Reshaping a minibinder for an IS200-like transposase

The starting design is a 64-residue minibinder that lays one strand alongside a strand of its target, an IS200-like transposase from Gracilimonas, and rests two helices on the neighbouring surface. All structures and binding outcomes here come from computation, not measurement.

Target sequence: MGRSRYKFHEEYYPYFITSTILEELPLLSKPQIAQILLDQFIFMQKEKQVTLYAYVIMPNHFHAIVQGENLGNSLRLTKSYIARKTLEYLKQNEHTRWLNKLKWNKKSHKAGRTYQLWQEGSHPVQLNSSDMVHQKMEYLHANPVSSGFVDEPAD

Starting binder: MEFDDDMVVVRFPNGVIVGASVSKNMEEKLAKYSPEIREKFLLFVELALEQRKALEEYEKERNQ

In silico complex, binder last:
């Protein structure tokens, strides 16, 4: 039970997070969409609620190492904003084919069809040891070298 | 987007983008972690800087 370092010694740990676009669509390869993420990464840091230590943006997902109070809420709001701006871009420019892929007929809780950008179910990983930090940093480093296509080396 | 004050940003030709914090108060941000954890973060920054330098040299050679 006393293994949660998050609250024991007054310090928050960094967390490794992953967010994947629905259907693994390579939307983040588009510079205008990647810029939405980059602008939001700057915004998170300026509010001083989130320290952003590192990130990688892949065509269909990103990883980040972050720390802060209320991370869950801050990340939720940030991802929601990115989704809204991305959908606006798609509607204005290249929308029909990709927008149709982002409709979730099974996930429409309000009886209507809604768009969804992010896959659900990602779980942040608390980085509470040097080995964990090393492992996740190696994971981030491998993505650019492998050209981002096959980027999951064995542990 | 260009380099900002707090991040080294590397844009690879395949569209992958990497960022690593180089904040001026990085030592303060890392002070709450063990020396071993701090070293891992700082090494990642060094790696990002090396990757950026390598890409800049590659682009310079291509433009000859």
């Amino acid at each position: 039970m006393g293994r949660s370092r998050y609250k024991f010694h007054e310090e928050y740990y960094p967390y490794f997070i992953t967010s994947t676009i629905l259907e693994e669509l390579p939307l983040l390869s588009k510079p205008q969409i990647a810029q939405i993420l980059l602008d939001q990464f700057i915004f998170m840091q300026k509010e001083k609620q989130v320290t952003l230590y590192a990130y990688v943006i892949m065509p269909n997902h990103f990883h980040a190492i972050v720390q802060g109070e209320n991370l869950g809420n801050s990340l939720r709001l940030t991802k929601s904003y990115i989704a809204r701006k991305t959908l606006e871009y798609l509607k204005q420019n290249e929308h029909t084919r990709w927008l149709n892929k982002l409709k979730w007929n099974k996930k429409s809780h309000k009886a209507g069809r809604t768009y969804q950008l992010w896959q659900e179910g990602s779980h942040p990983v608390q980085l509470n040891s040097s080995d964990m930090v090393h492992q996740k940093m190696e994971y981030l480093h491998a993505n650019p070298v492998s050209s981002g296509f096959v980027d999951e080396p064995a542990d | 987007m260009e380099f900002d004050d707090d991040m080294v940003v590397v844009r690879f030709p395949n569209g992958v983008i990497v960022g690593a914090s180089v904040s001026k108060n990085m030592e303060e941000k890392l002070a709450k972690y063990s020396p071993e954890i701090r070293e891992k973060f700082l090494l990642f920054v060094e790696l990002a800087l090396e990757q950026r330098k390598a890409l800049e040299e590659y682009e310079k050679e291509r433009n000859q």

Binder Ile17, Gly19 and Ser21 form backbone hydrogen bonds with target Ile57, Tyr55 and Tyr53. From the binder's second helix, Phe41 and Phe44 settle on a largely hydrophobic patch around target Met137, while binder Phe12, Val16 and Val18 gather around target Pro144. Each variant is made from the template, meaning the best design so far. Residues belong to the binder unless marked as the target's.

Problem: Indicate whether Ser21Asn + Lys29Arg + Gln51Asp raises, lowers or preserves binding.

Solution: It lowers predicted binding. Asn21 keeps the strand pairing and adds a hydrogen bond to the backbone of target Leu52, Arg29 trades packing for a hydrogen bond at target Thr51, and position 51 remains peripheral. However, Phe41 loses target Ile65 and Val133, which may outweigh the polar gains.

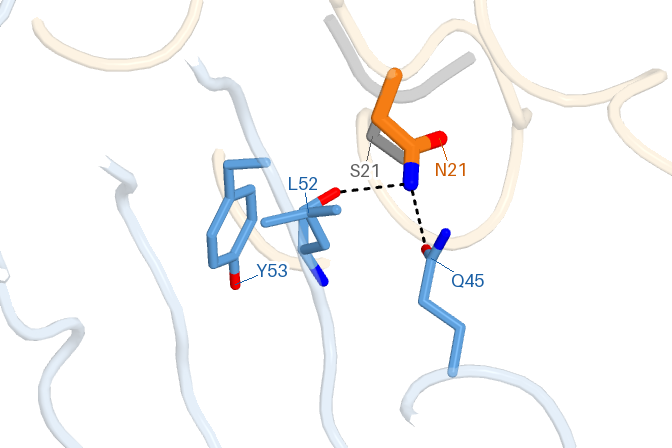
Ser21Asn, with the old side chain in gray, the new one in orange, and target Gln45, Leu52 and Tyr53 in blue. Only one of the repeated predictions is pictured each time, with dashes for its possible hydrogen bonds; the text goes by what most predictions agree on, which may be fewer bonds.

Problem: If I introduce Gln51Asp alone, does binding go down?

Solution: Yes, it is predicted to drop. Gln51, in the second helix, only grazes target His141, whereas aspartate hydrogen-bonds to it, and some packing appears elsewhere. These contacts do not explain the decline.

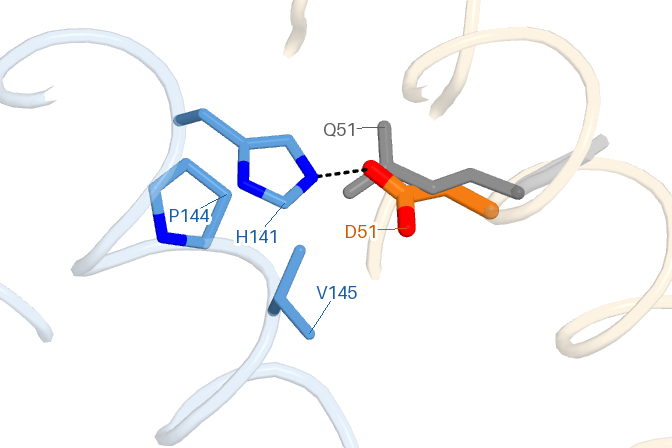
Gln51Asp beside target His141, Pro144 and Val145.

Problem: Predict the consequence of Lys40Leu for target engagement.

Solution: Expect much weaker engagement. Lys40, in the second helix, lies against target Val133 and His134. Leucine gives up that packing, the binder shifts, and Ile37 leaves target Ser129. Lysine's long, flexible chain and charged tip may suit this spot better than a branched hydrocarbon.

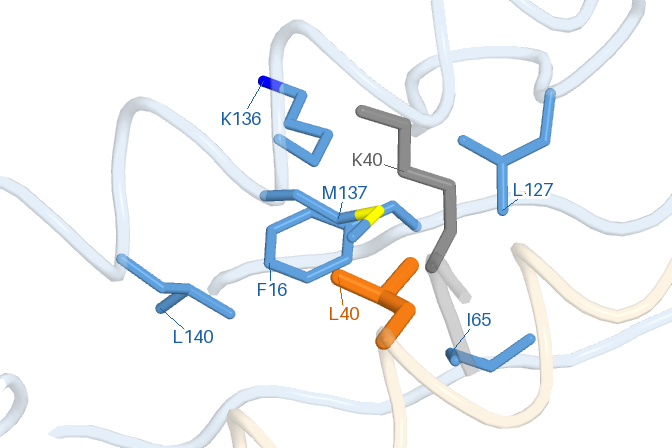
Lys40Leu near target Leu127 and Met137, with the old binder overlaid on the new pose.

Problem: Classify the effect of Met1Leu + Met26Trp + Glu36Ile on affinity: enhancing, neutral or detrimental?

Solution: Strongly detrimental, by prediction. In the template, Met1 meets target Gln35, Met26 meets target Tyr53, and Glu36 skims target Ser130. The variant cannot be placed reliably on the target. Tryptophan might crowd the first helix against the target, but its effect is not isolated.

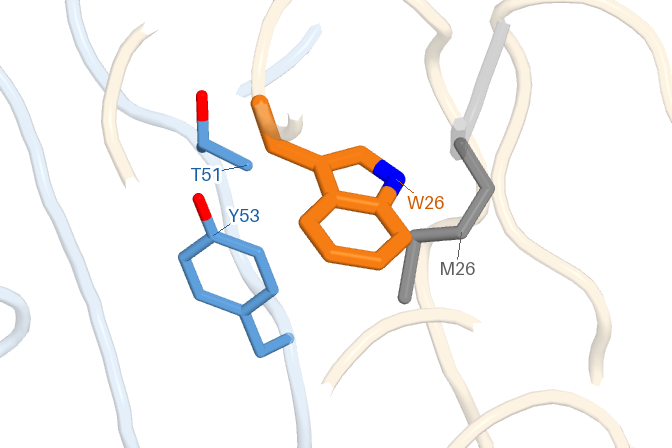
Met26Trp near target Thr51 and Tyr53, with the variant overlaid on the earlier pose.

Problem: Does Lys29Gln + Tyr33Trp + Phe41Ile raise, lower or preserve binding?

Solution: It lowers predicted binding sharply. Gln29 scarcely reaches target Thr51, and Trp33, in the loop between the helices, lacks tyrosine's hydrogen bond to the backbone of target Tyr12. Ile41 retains target Tyr53 and Met137 but loses target Pro14, Ile65 and Val133, suggesting that it underfills the space the ring occupied.

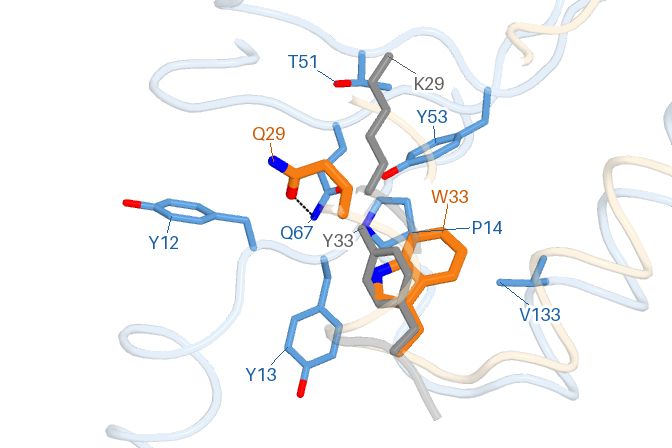
Tyr33Trp + Lys29Gln among target Tyr12, Pro14, Thr51 and Tyr53.

Problem: If I introduce Ile17Tyr + Glu36His + Ile37Phe, does binding go down?

Solution: Yes, computed binding drops steeply. Tyr17 keeps the strand pairing and reaches target Ala34 and Leu38, His36 leans on target Ser130, and Phe37 exchanges target Ser129 and Ser130 for target Pro14 and Tyr53. The binder moves, and Val18, Lys40 and Phe41 each lose packing. The larger rings may gain their contacts by displacing it.

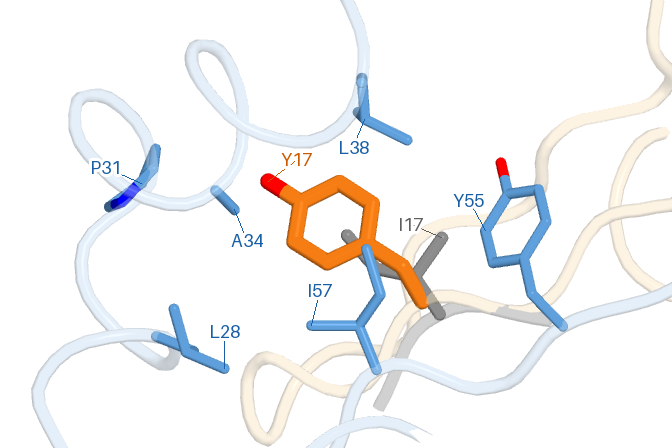
Ile17Tyr beside target Ala34, Leu38 and Ile57.

Problem: Predict how Phe44Trp affects engagement.

Solution: Much weaker engagement is expected. Either ring at this helix position contacts target Ala54, Met137, Leu140 and His141, so the contacts offer no explanation. Possibly the larger indole fits the same space less comfortably.

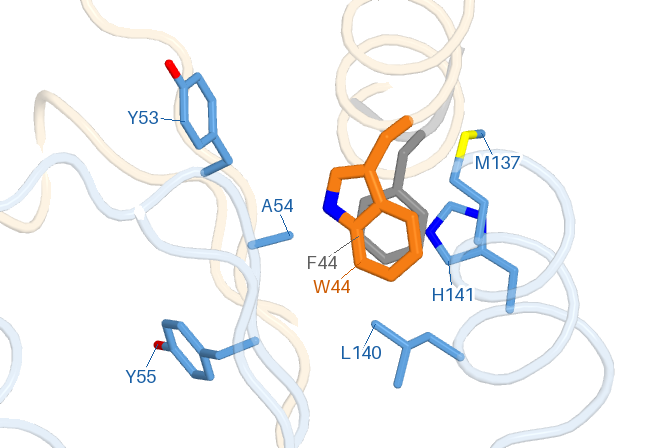
Phe44Trp among target Ala54, Met137, Leu140 and His141.

Problem: Is Asn14Ser + Val16Ile + Val18Leu enhancing, neutral or detrimental for affinity?

Solution: Enhancing, by prediction, and this variant becomes the template. Where Asn14 only brushed the target, Ser14 nestles against target Gly148 and forms a backbone hydrogen bond with it. On the pairing strand, Ile16 keeps target Met58 and Pro144, while Leu18 loosens contact with target Val56 and Pro144. Phe12 gains target Gly148 and Phe149, and Leu55 also meets the latter. A closer fit to this target loop is a plausible cause, though no single substitution can take the credit.

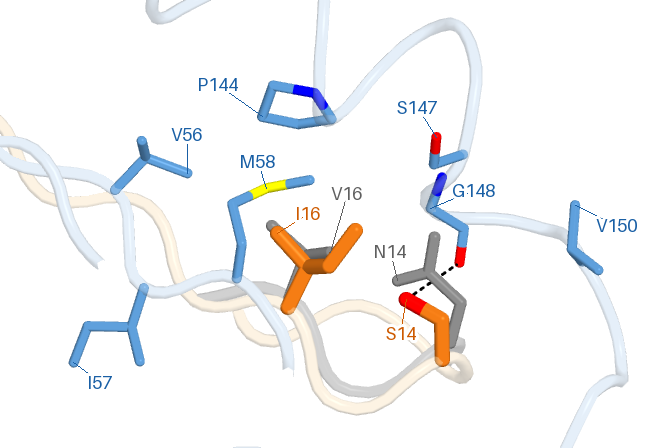
Val16Ile + Asn14Ser near target Met58, Pro144 and Gly148.

Problem: Indicate whether Lys29Arg raises, lowers or preserves binding.

Solution: It roughly preserves predicted binding, and the template keeps lysine. Both long, positive side chains reach from the first helix to target Thr51. Arginine loses the hydrogen bond that lysine makes there in this template, while Lys32 gains one to target Gln67.

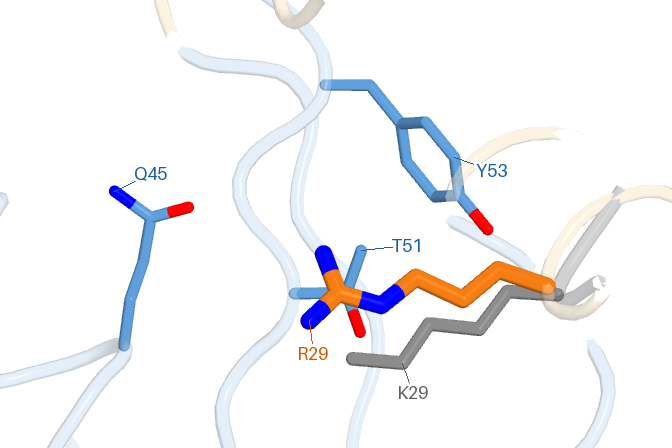
Lys29Arg beside target Gln45, Thr51 and Tyr53.

Problem: If I introduce Tyr33Trp + Tyr58Phe + Arg62Lys, does binding go down?

Solution: Yes, the predicted drop is large. Trp33 touches more surface but again lacks the hydrogen bond to target Tyr12. Late in the second helix, Phe58 loses tyrosine's packing with target Phe149, and Lys62 loses arginine's salt bridge to target Asp151. Phe12 and Ser14 also leave target Gly148. Conservative-looking substitutions can together remove quite specific interactions.

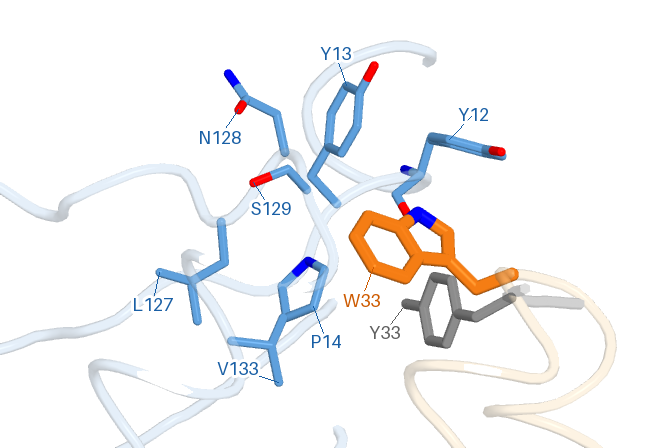
Tyr33Trp among target Tyr12, Pro14, Leu127 and Val133.

Problem: Predict the consequence of Ala20Met for engagement.

Solution: Expect far weaker engagement. Ala20, on the pairing strand, sits lightly by target Tyr53 and Ala54. Methionine presses against target Ala54 and Met137, but Phe12 and Ser14 lose their hold on target Gly148. Extra bulk here may act as a wedge that disturbs the fit farther along.

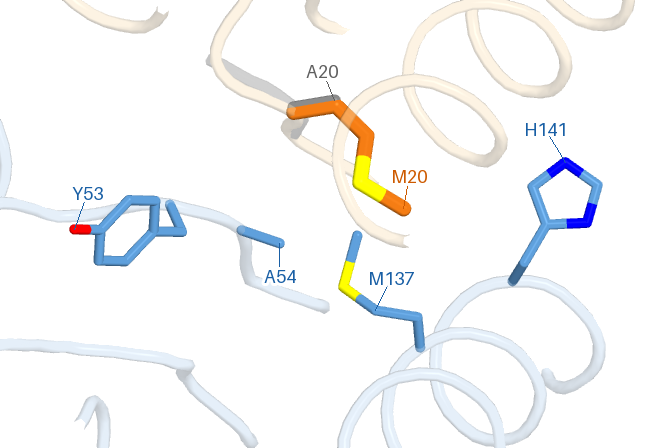
Ala20Met beside target Tyr53, Ala54 and Met137.

Problem: Classify Gly15Ile + Gly19Val + Tyr33Ile: enhancing, neutral or detrimental?

Solution: Severely detrimental to predicted affinity. No dependable bound arrangement emerges. In the template, Gly15 lies near target Ile57, Gly19 pairs with target Tyr55, and Tyr33 bonds to target Tyr12. Glycine allows tight spaces and unusual backbone angles, so branched replacements may distort the strand.

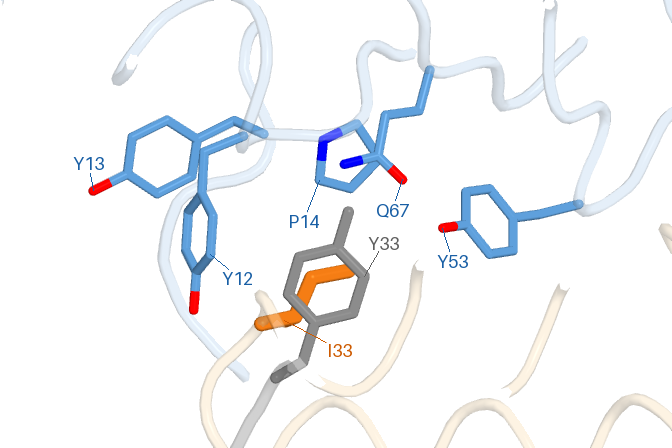
Tyr33Ile with target Tyr12, Tyr13 and Pro14.

Problem: Does Glu2Lys raise, lower or preserve binding?

Solution: It raises predicted binding and joins the template. Glu2, in the N-terminal loop, has no lasting contact, whereas Lys2 makes a hydrogen bond involving backbone with target Gln35. Met1 gains target Pro31 and Ala34, and Phe3 gains target Leu38, although Phe44 loses target His141. No salt bridge appears, so the charge reversal may help indirectly, by letting the tail settle along this target helix.

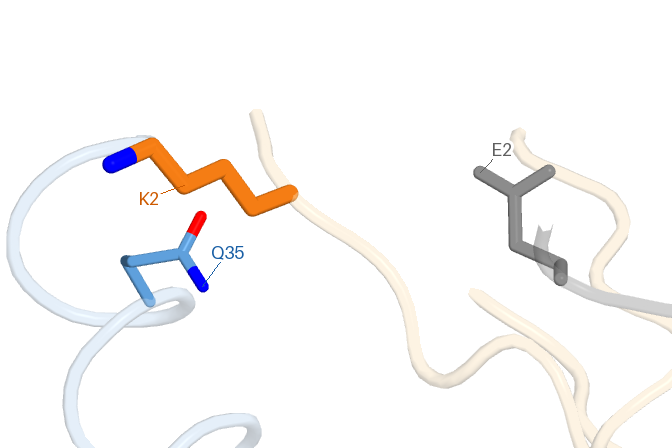
Glu2Lys near target Gln35, with the old binder overlaid on the new pose.

Problem: If I introduce Lys29Arg + Ala31Lys + Lys40Leu, does binding go down?

Solution: Yes, modelled binding drops. Arg29 adds a hydrogen bond to target Thr51, position 31 stays off the interface, and Leu40 this time keeps lysine's packing with target Ser130, Val133 and His134. The new contacts of Met1 and Lys2 vanish. Leu40 is a suspect, given its earlier result alone, but its local contacts show no cause.

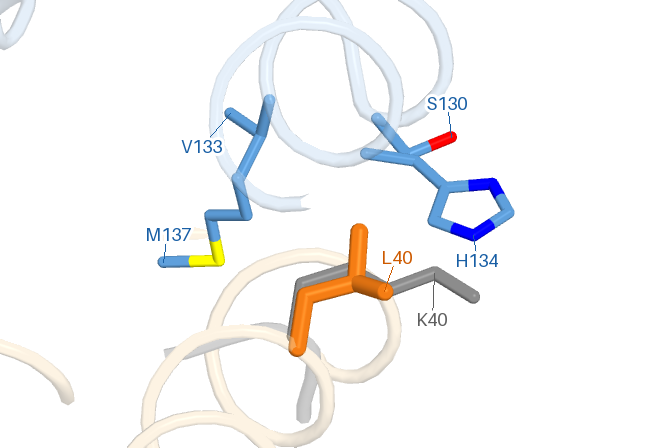
Lys40Leu beside target Ser130, Val133 and His134.

Problem: Predict how Ser21Asn + Lys29Arg + Glu61Arg affects engagement.

Solution: Much weaker engagement is expected. Asn21 adds hydrogen bonds to target Gln45 and Leu52, and Arg29 adds one to target Thr51. Position 61 makes no stable contact in either form. Met1 loses target Ala34, which hardly accounts for so large a decline.

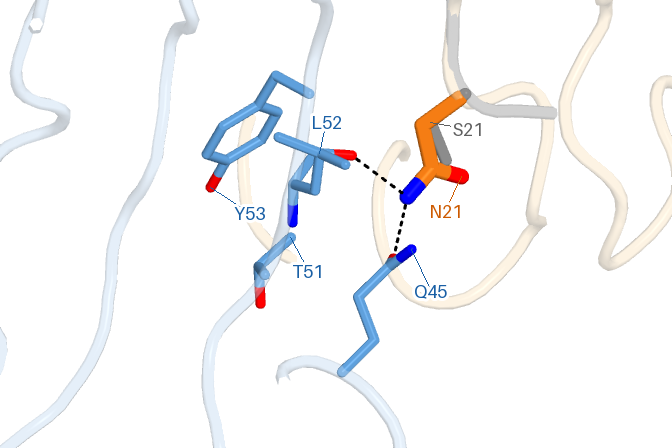
Ser21Asn among target Gln45, Leu52 and Tyr53.

Problem: Is Gly15Tyr enhancing, neutral or detrimental for affinity?

Solution: Strongly detrimental, as computed. Gly15 begins the pairing strand and only skims target Ile57 and Glu152, yet with tyrosine the binder finds no convincing placement. Glycine probably matters here for the backbone shape or clearance it allows.

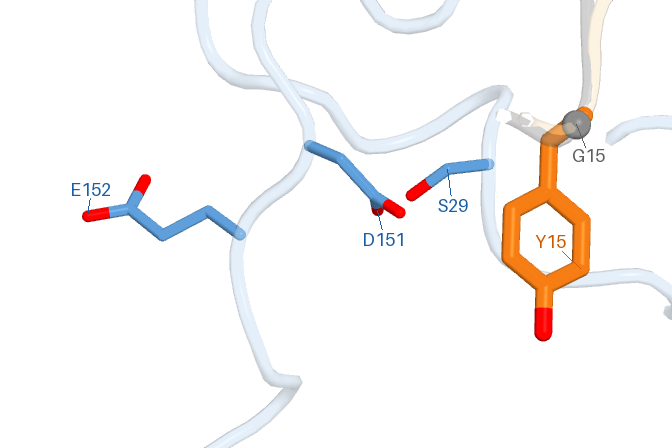
Gly15Tyr with target Ser29, Asp151 and Glu152.

Problem: Indicate whether Asn25Lys raises, lowers or preserves binding.

Solution: It lowers predicted binding. Asn25, in the first helix, has no regular partner, and lysine merely brushes target Gln49. Met26 and Phe44 gain some packing, but Lys32 loses its hydrogen bonds to target Tyr12 and Gln67, which may be the greater cost.

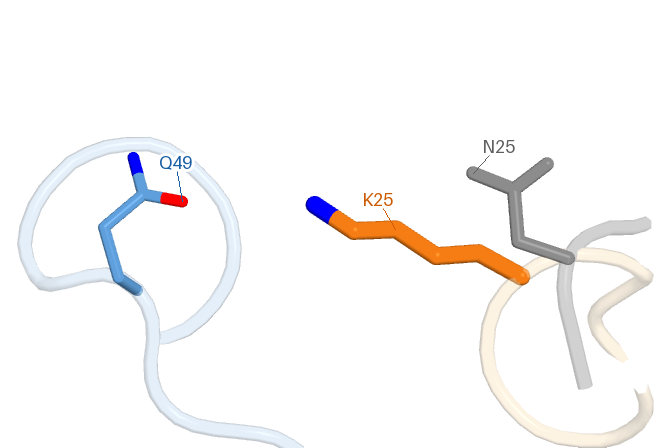
Asn25Lys near target Gln49.

Problem: If I introduce Phe3Gly + Phe12Asp + Ile16Tyr, does binding go down?

Solution: Yes, predicted binding falls greatly, and the binder's position becomes uncertain. Glycine removes the ring that met target Leu38. Aspartate puts a charge where Phe12 covered target Pro144, Gly148 and Phe149, and tyrosine adds bulk where Ile16 met target Met58, Pro144 and Ser147. Any of these could contribute.

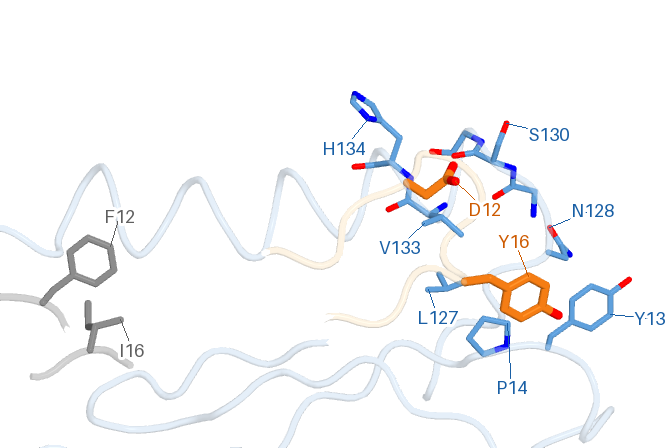
Ile16Tyr + Phe12Asp overlaid on the earlier pose, with target Pro14, Ser129 and Val133 among the residues drawn.

Problem: Predict the consequence of Tyr33Ile + Phe41Tyr + Phe44Val for engagement.

Solution: Expect far weaker engagement. Ile33 loses target Pro14 and the hydrogen bond to target Tyr12. Tyr41 retains only target Tyr53, and Val44 only target Met137. An added hydroxyl at position 41 and a smaller side chain at position 44 plausibly spoil the hydrophobic core of the interface.

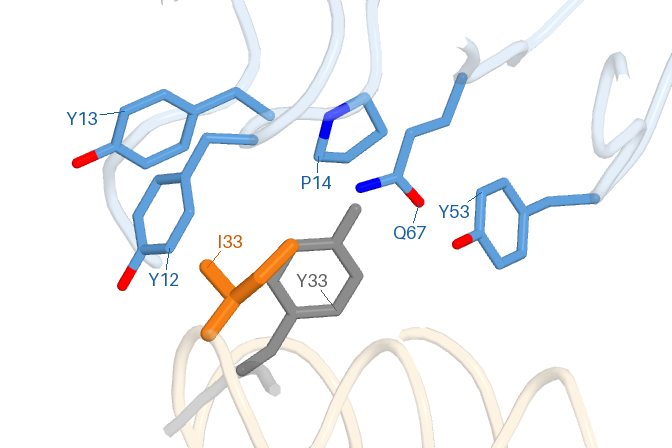
Tyr33Ile beside target Tyr12, Tyr13 and Pro14.

The best design overall carries Glu2Lys + Asn14Ser + Val16Ile + Val18Leu. It is predicted to bind far better than the starting design, and its interface is modelled with confidence.

Final binder: MKFDDDMVVVRFPSGIILGASVSKNMEEKLAKYSPEIREKFLLFVELALEQRKALEEYEKERNQ

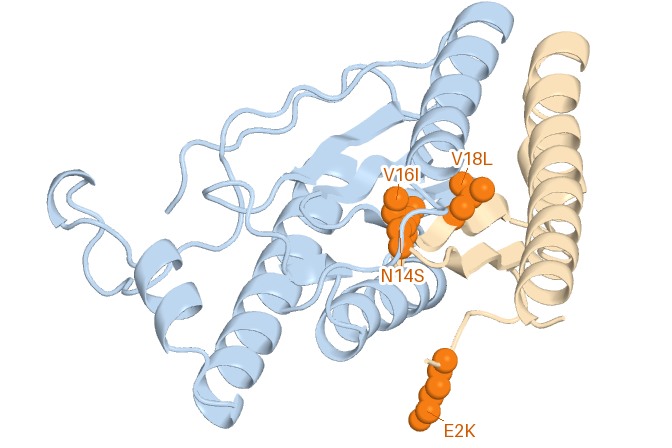
The final complex, with the target in pale blue, the binder in pale orange and the substituted side chains as orange spheres.

The predictions favor a binder that pairs its backbone at positions 17, 19 and 21 with target Ile57, Tyr55 and Tyr53, keeping glycine at 15 and a small side chain at 20. They favor phenylalanine at 41 and 44 over the patch around target Met137, lysine at 40 beside it, and tyrosine at 33 to hydrogen-bond with target Tyr12, although positions 33 and 41 were only changed alongside others.

Around that core, the preferred design holds the target's Pro144 to Phe149 stretch with hydrophobic Phe12 and Ile16 and small Ser14, and pairs Arg62 with target Asp151. With lysine at 2, its tail lies along the target helix bearing Gln35. The predictions argue against extra bulk at 15, 20 or 44, lysine at 25, leucine at 40 and aspartate at 51. They also warn against judging a substitution by a new hydrogen bond or extra packing alone, since such gains often accompany weaker predicted binding.